Designing a nanobody against ribosomal protein uL18

The target is the bacterial large ribosomal subunit protein uL18, or possibly one domain of it: MISKVEKKVERDLKRKKRVRKDIFGLPDRPRVSVYKSNKYFYAQAIDDVRGITLSAVSSISKEHGKKLGDTTEDAKVLGKMMAEKLISKGITRIVFDRNFYMYHGVIKAFADTMRENGIQF

The starting binder is a nanobody, numbered sequentially along its chain: QVQLVEYGGGSVQAGGYLRLSCVASGSDFDYLNMGWYRQAPGKERELVASIRGGGRTNYADSVKGRFTISRDNAKNTVYLQMNSLKPEDTAVYYCAAMDINDPEQDYWGQGTQVTVSS

Predicted complex (target, then binder):
Amino acid sequence: MISKVEKKVERDLKRKKRVRKDIFGLPDRPRVSVYKSNKYFYAQAIDDVRGITLSAVSSISKEHGKKLGDTTEDAKVLGKMMAEKLISKGITRIVFDRNFYMYHGVIKAFADTMRENGIQF
Amino acid sequence: QVQLVEYGGGSVQAGGYLRLSCVASGSDFDYLNMGWYRQAPGKERELVASIRGGGRTNYADSVKGRFTISRDNAKNTVYLQMNSLKPEDTAVYYCAAMDINDPEQDYWGQGTQVTVSS
């Protein structure tokens, strides 16, 4: 009969293997995933263990008090907002999931601004 | 650093097929998210298809149902099967990689020409 300790070791090894193959968000180190269209930008911080969104920012959200689009300046605003929301939840470390957007322009501006505002990745 | 080499480009008639492959080295392939991009003359480079380390795929609308991306992790290789080719698919096709542990770096192959004639 497999012991409780042996079952936990097996589950931990399976999780490590899965994490090594994919960008995977944890409750204390979520996956920040971005989406960009011709008109706007948004991002989510995702806990992939529970399948829930911990935080989100969007260029069309009312919470920043502006109508933002998809420029690099707008991405900096959203990067700061995401950093502040994560820090308010006690989160300072993420894994960045830029999907397959090249690392420049809006994507780079968003990521760099999060780093400037205390997020590690 | 990651090095990428593309194979399989060439010339075909409309309605034909080609299979591209890209061999990666210099990093653990399991950590690489792989993609195929293309650049037609006078156009911006665009994503064609992508595949994550865990196998999840994504396709541009213009190629859905015609192109299939796949990977063989034992061979450090990503493939693009291109069926029902159209003249508008003519482009230089680039293999690209992102190491999930180094999200600021884009790695590119040298490109392989695909020409589809009417």

All structures here are computed, and the effect of each swap is inferred from those predictions rather than measured.

Design 1. We begin with G54->Q/D106->L in the binder, a pair that is predicted to be neutral. G54, in CDR2, uses its backbone to hydrogen bond with the target's K21 and D22, while glutamine instead rests against the target's R18 and D22. D106, in CDR3, makes a salt bridge with the target's R98 and a hydrogen bond to the backbone of its Y103. Leucine can do neither, and lies against the target's F100 and M102. Elsewhere, the binder's Y37 and A96 settle against that same F100, while its M98, E104 and Q105 each give up an interaction. New nonpolar contact may be offsetting the lost polar bonds. The starting sequence remains the current lead.

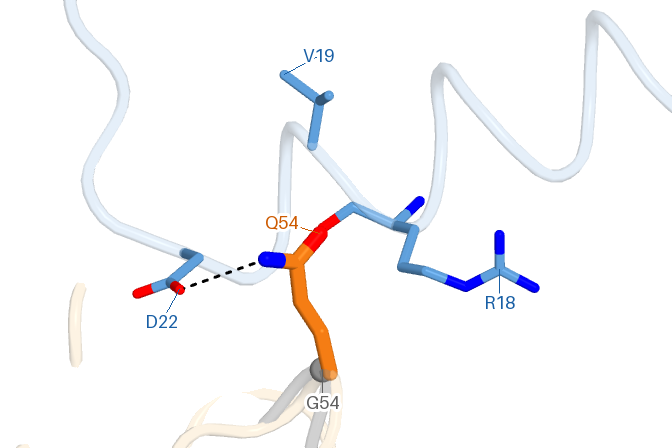
G54->Q near the target's R18, V19 and D22, with the old binder laid onto the new pose, the old side chain in gray, the new one in orange and target residues in blue. Throughout, dashed lines are the polar contacts of just the one model drawn; the text goes by what most predictions agree on, which may be fewer bonds.

Design 2. At the same positions we try G54->S/D106->G, and the modelled interface deteriorates sharply. The binder cannot be placed with confidence, so we can reason only from the old contacts. Glycine at 106 removes the carboxylate that pairs with the target's R98 and, unlike leucine, offers no side chain in exchange. That is a plausible cause, though the serine at 54 may share the responsibility.

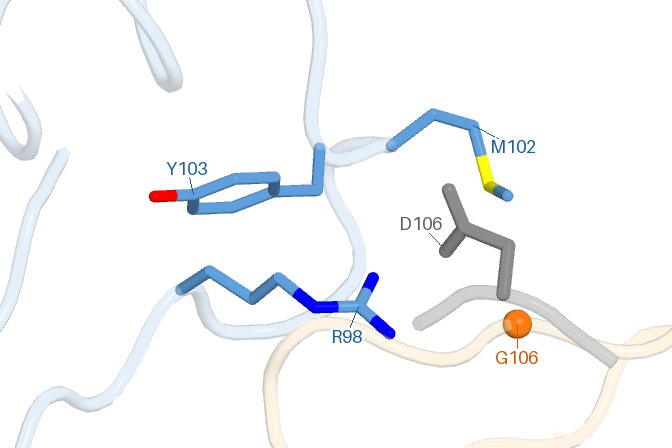
D106->G, shown with the target's R98, M102 and Y103.

Design 3. With Y31->F/S50->A, the modelled interface is essentially unchanged. Each swap removes a hydroxyl group. The binder's Y31, in CDR1, only grazes the target's R20 and K21, and phenylalanine finds no lasting contact there. At position 50, in CDR2, alanine sits against the target's F100 just as serine does, and the binder's N58 takes up contact with that ring as its N33 lets go. Neither hydroxyl seems to be doing much, and we keep the current lead.

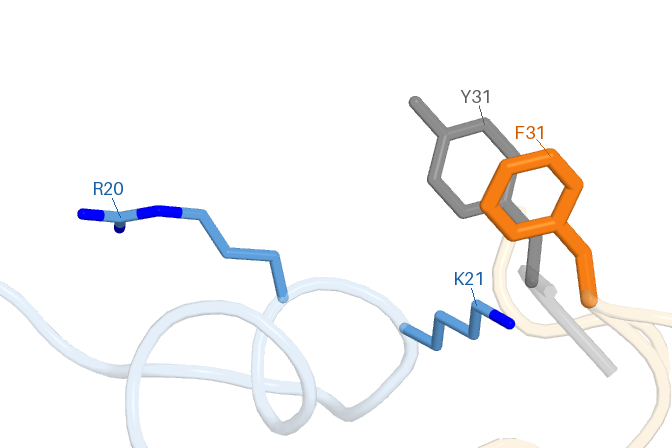
Y31->F, shown with the target's R20 and K21.

Design 4. The pair S50->V/P103->A is predicted to weaken binding, and it yields no reliable placement. Branched valine may crowd the target's F100, where serine and alanine both fit. Meanwhile the binder's P103, in CDR3, hydrogen bonds through its backbone to the target's R98. Alanine could in principle keep that bond, but it brings less nonpolar surface than proline. We cannot separate these possibilities here.

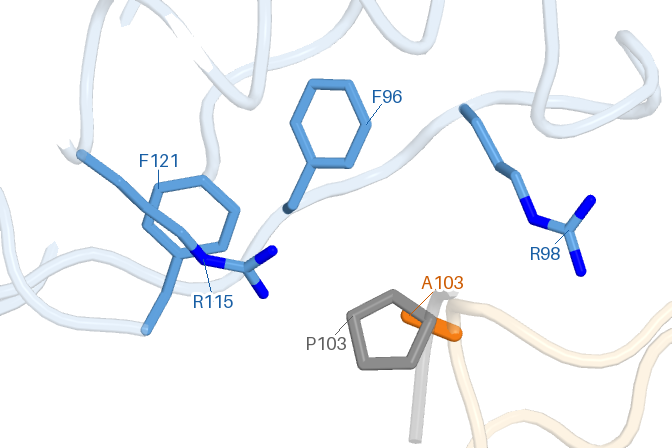
P103->A, shown with the target's F96, R98, R115 and F121.

Design 5. Next comes a single swap in CDR3, I100->R, which is predicted to be deleterious. In the current lead, this isoleucine nestles against the target's D22 and I23. You might expect arginine to pair with the aspartate, but no convincing complex emerges. A likely reading is that the site favors compact, nonpolar contact with I23, and that the target's nearby R20 and K21 make another positive charge unwelcome.

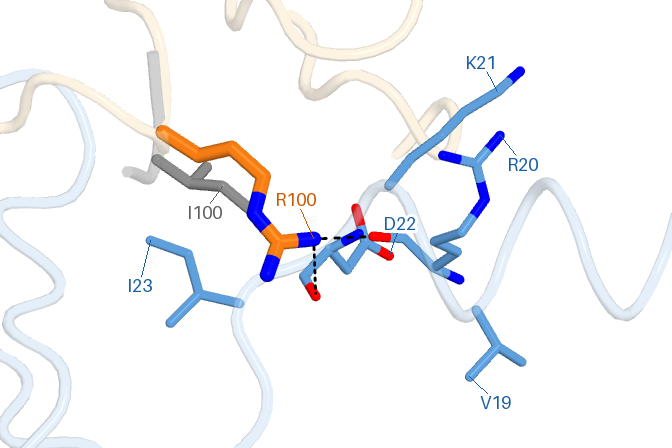
I100->R, shown with the target's stretch from V19 to I23.

Design 6. When we make R52->N in CDR2, the modelled interface deteriorates, and the binder's position becomes uncertain. Look at what this arginine does: it forms a salt bridge with the target's D97, hydrogen bonds to its N99 and leans against its F100. Asparagine can still make hydrogen bonds, but it is much shorter and carries no charge. Because nothing else changes, we can infer that the arginine matters, probably for both its reach and its charge.

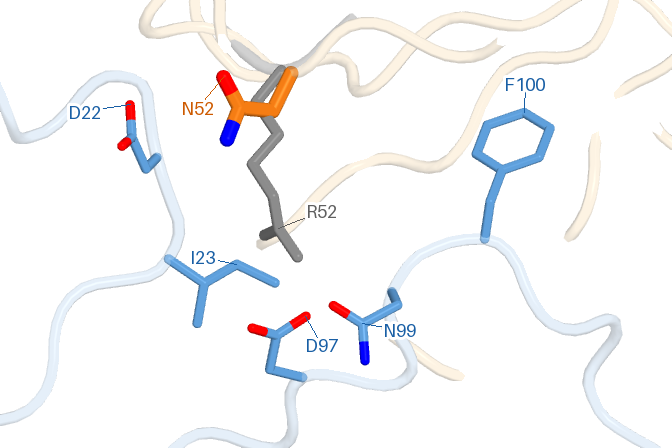
R52->N, shown with the target's D22, I23, D97, N99 and F100.

Design 7. Weaker binding is predicted for G54->E/D106->W. Again we have no trustworthy arrangement to inspect. Glutamate would put a negative charge near the target's D22, where the binder's G54 makes a backbone hydrogen bond. Tryptophan gives up the salt bridge to the target's R98, and it may be too bulky to find the alternative fit that leucine does. Either swap could account for the result.

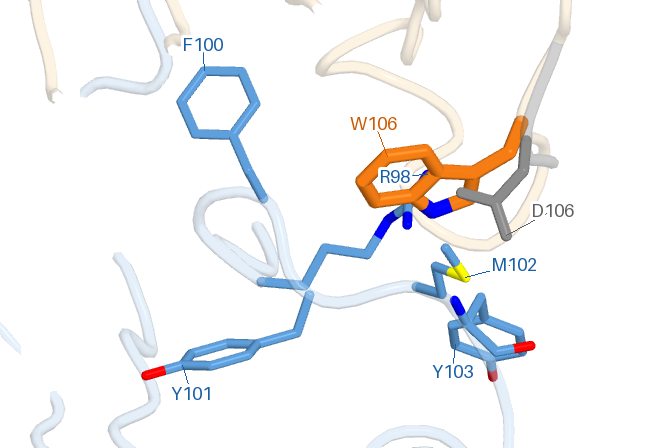
D106->W near the target's R98 and F100 to Y103, with the variant laid onto the earlier design's pose.

Design 8. Now we try Y31->W/M98->Y, and the modelled interface improves greatly. In CDR1, tryptophan lies against the target's K21, which tyrosine only brushes. In CDR3, tyrosine keeps methionine's contact with the target's R98 and adds a hydrogen bond to the backbone of the target's N99. Aromatic rings are good partners for the long side chains of lysine and arginine, so both swaps make chemical sense, and we cannot credit either alone. The binder's P103 also comes to rest against the target's R98, while its Q105 loses a backbone hydrogen bond to that residue. This becomes the current lead, and both swaps carry forward.

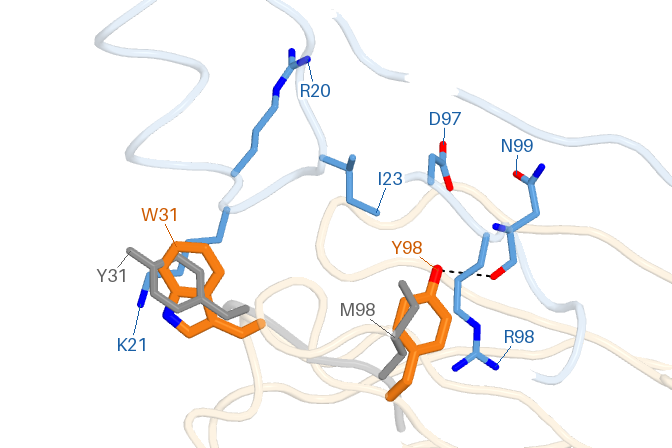
Y31->W/M98->Y, shown with the target's R20, K21, I23, D97, R98 and N99.

Design 9. On that background, Y98->N is predicted to weaken binding. Asparagine still touches the target's R98, but the hydrogen bond to the target's N99 backbone is gone. The binder's P103 and E104 gain contact with the target's F96 and R115, respectively, and this does not make up the difference. So the tyrosine does contribute, presumably because it combines a broad ring with a hydroxyl that reaches the backbone. We keep Y98.

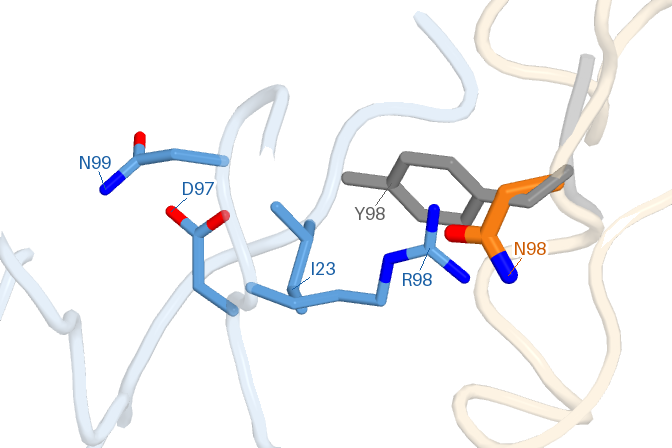
Y98->N, shown with the target's I23, D97, R98 and N99.

Design 10. The combination D28->E/S50->R is predicted to be strongly deleterious. Position 28, in CDR1, makes no persistent contact with the target as either aspartate or glutamate. Arginine at 50 still touches the target's F100, as serine does, so the contacts alone do not explain the drop. My suspicion falls on forcing a long, charged side chain against that ring, right beside the binder's own R52, although the pair does not isolate it.

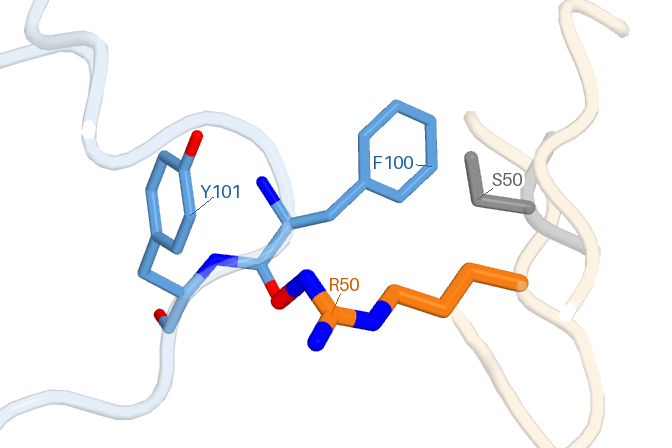
S50->R, shown with the target's F100 and Y101.

Design 11. With Y98->R/D106->N, the modelled interface deteriorates severely, and no dependable binding geometry is found. In the current lead, both of these binder positions engage the target's R98. The first swap replaces an aromatic partner with a like charge, and the second neutralizes the aspartate that makes the salt bridge. Together they plausibly turn attraction into repulsion, although we cannot say how much each contributes.

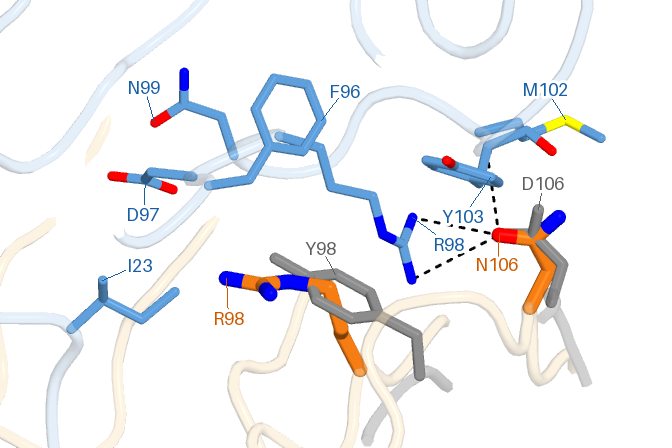
Y98->R/D106->N, shown with the target's I23, F96 to N99, M102 and Y103.

Design 12. The single swap S50->G is predicted to strengthen binding. Serine presses against the target's F100, whereas glycine hardly reaches it, and elsewhere the binder's R56 gains a salt bridge with the target's D22. Why should less contact help? Perhaps the ring needs room to settle among the neighboring binder residues. That fits what we have seen at position 50, where alanine appears in a neutral pair, and the larger valine and arginine appear in deleterious ones. G50 joins the current lead.

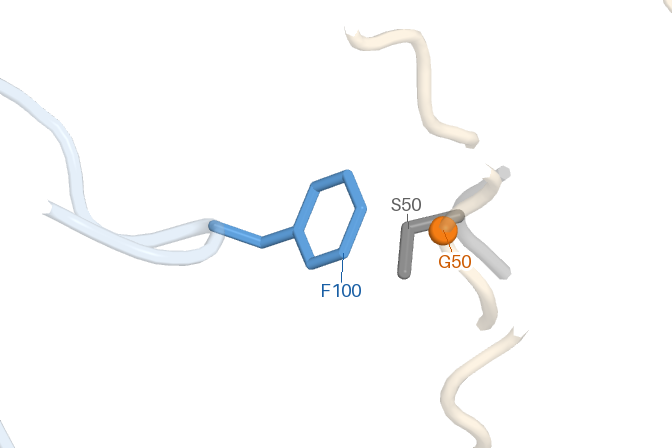
S50->G, shown with the target's F100.

Design 13. We then introduce D28->I/P103->V, and the modelled interface improves. Valine at 103 preserves the backbone hydrogen bond and the side-chain contact with the target's R98, and it also reaches the target's F96. A branched, nonpolar residue suits that aromatic neighbor, and the smaller alanine may offer too little. Isoleucine at 28, like aspartate, stays clear of the target, so valine is the easier explanation, but an indirect effect through CDR1 remains possible. The salt bridge between the binder's R56 and the target's D22 disappears, which suggests that it is dispensable. Both swaps go into the current lead.

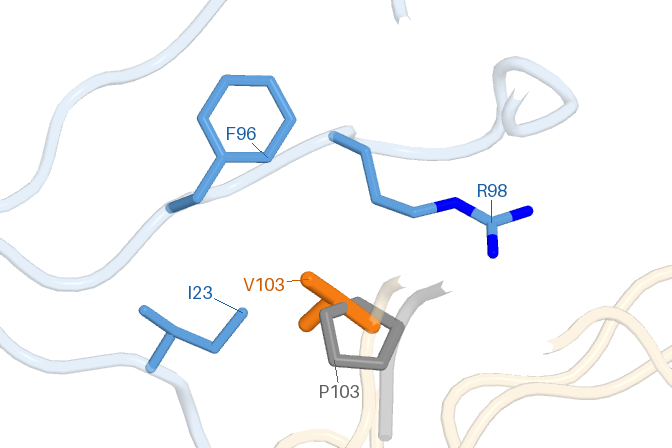
P103->V, shown with the target's I23, F96 and R98.

Design 14. For D30->P/E104->W, the predicted effect is neutral. Proline at 30, in CDR1, sits against the target's K21 as aspartate does. The binder's E104, in CDR3, touches the target's Y103 and forms a salt bridge with its R115. Tryptophan gives up that charge pairing and spreads across the target's Y103, R115 and F121. The broader contact brings no net gain in this pair, and the current lead stands.

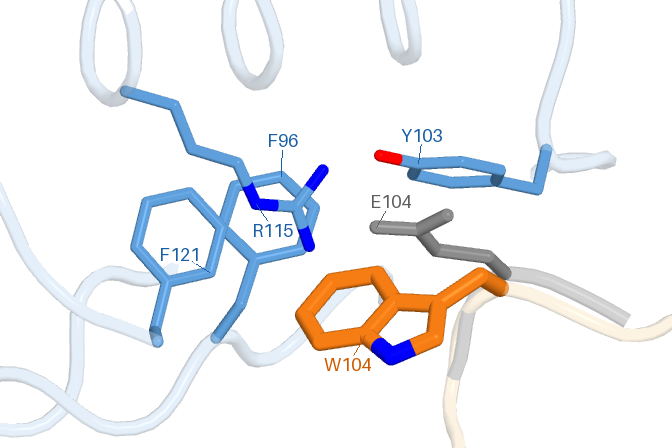
E104->W, shown with the target's F96, Y103, R115 and F121.

Design 15. Taken alone, D30->P leaves the modelled interface about where it is. The contact with the target's K21 persists. Although an aspartate beside a lysine might suggest a salt bridge, the model shows only packing, which may be why an uncharged ring serves equally well. With nothing gained, we keep D30.

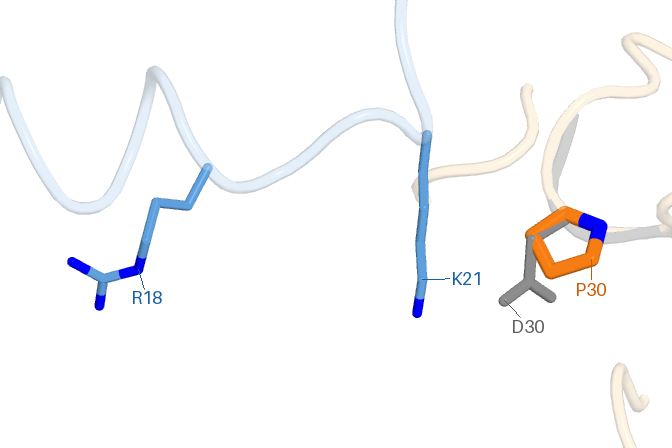
D30->P, shown with the target's R18 and K21.

Design 16. By itself, E104->W is predicted to be deleterious. Tryptophan touches the target's F96 as well as its Y103, R115 and F121, yet all that surface apparently fails to replace the salt bridge to R115. The contacts do not explain why the same swap is tolerated alongside D30->P, so we should treat the cost as dependent on context. E104 stays.

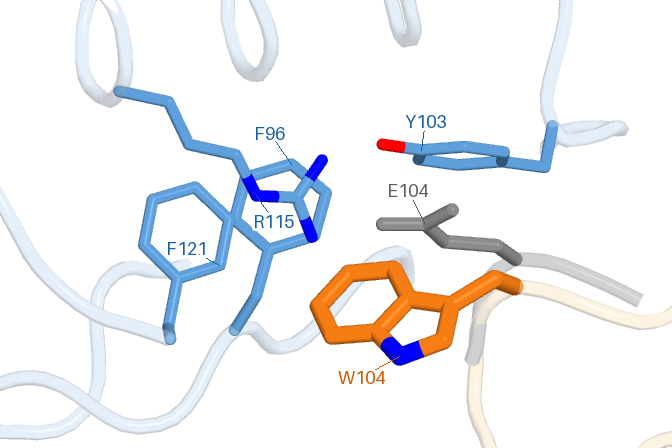
E104->W, shown with the target's F96, Y103, R115 and F121.

The best binder overall is design 13, which carries D28->I/Y31->W/S50->G/M98->Y/P103->V. Its interface is modelled with confidence, and it is predicted to bind much more strongly than the starting nanobody.

Its sequence is: QVQLVEYGGGSVQAGGYLRLSCVASGSIFDWLNMGWYRQAPGKERELVAGIRGGGRTNYADSVKGRFTISRDNAKNTVYLQMNSLKPEDTAVYYCAAYDINDVEQDYWGQGTQVTVSS

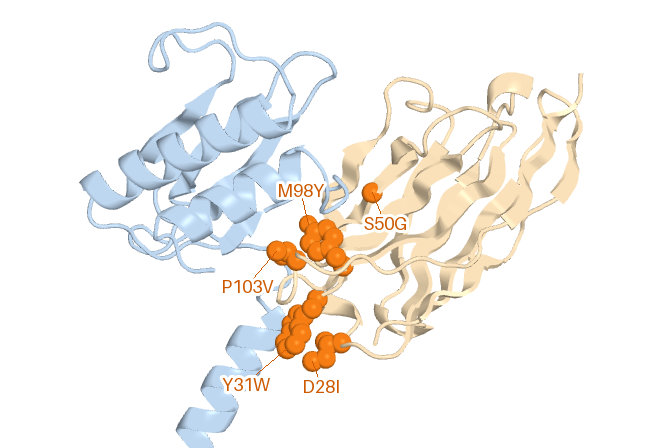
The whole final complex, with the target in pale blue, the binder in pale orange and the side chains that differ from the start as orange spheres.

So what does this target want from a binder? The predictions favor a close fit around the target's stretch from F96 to Y103. Its R98 is best met by tyrosine at binder position 98, which also bonds to the target's N99 backbone, by aspartate at 106 for the salt bridge, and by valine at 103, which also touches the target's F96. The target's D97 calls for a long, positive partner, arginine at binder position 52, and its R115 prefers glutamate at 104.

The target's F100 favors the space left by glycine at binder position 50, with the binder's L47, R52 and N58 around the ring and its Y37 bonding to the backbone. The binder's framework residues Y37, R45 and W108 cover the target's M102. Along the target's K21 to I23 loop, the predictions support nonpolar isoleucine at binder position 100 and give no reason to replace glycine at 54. Binder position 30 is more forgiving, and W31 and I28 come with beneficial pairs without being tested alone.

The predictions argue against bulk at binder position 50, arginine at 100, a short residue at 52 or 98, and added positive charge facing the target's R98. They also discourage trading the salt bridges at 104 and 106 for nonpolar contact, which at best breaks even.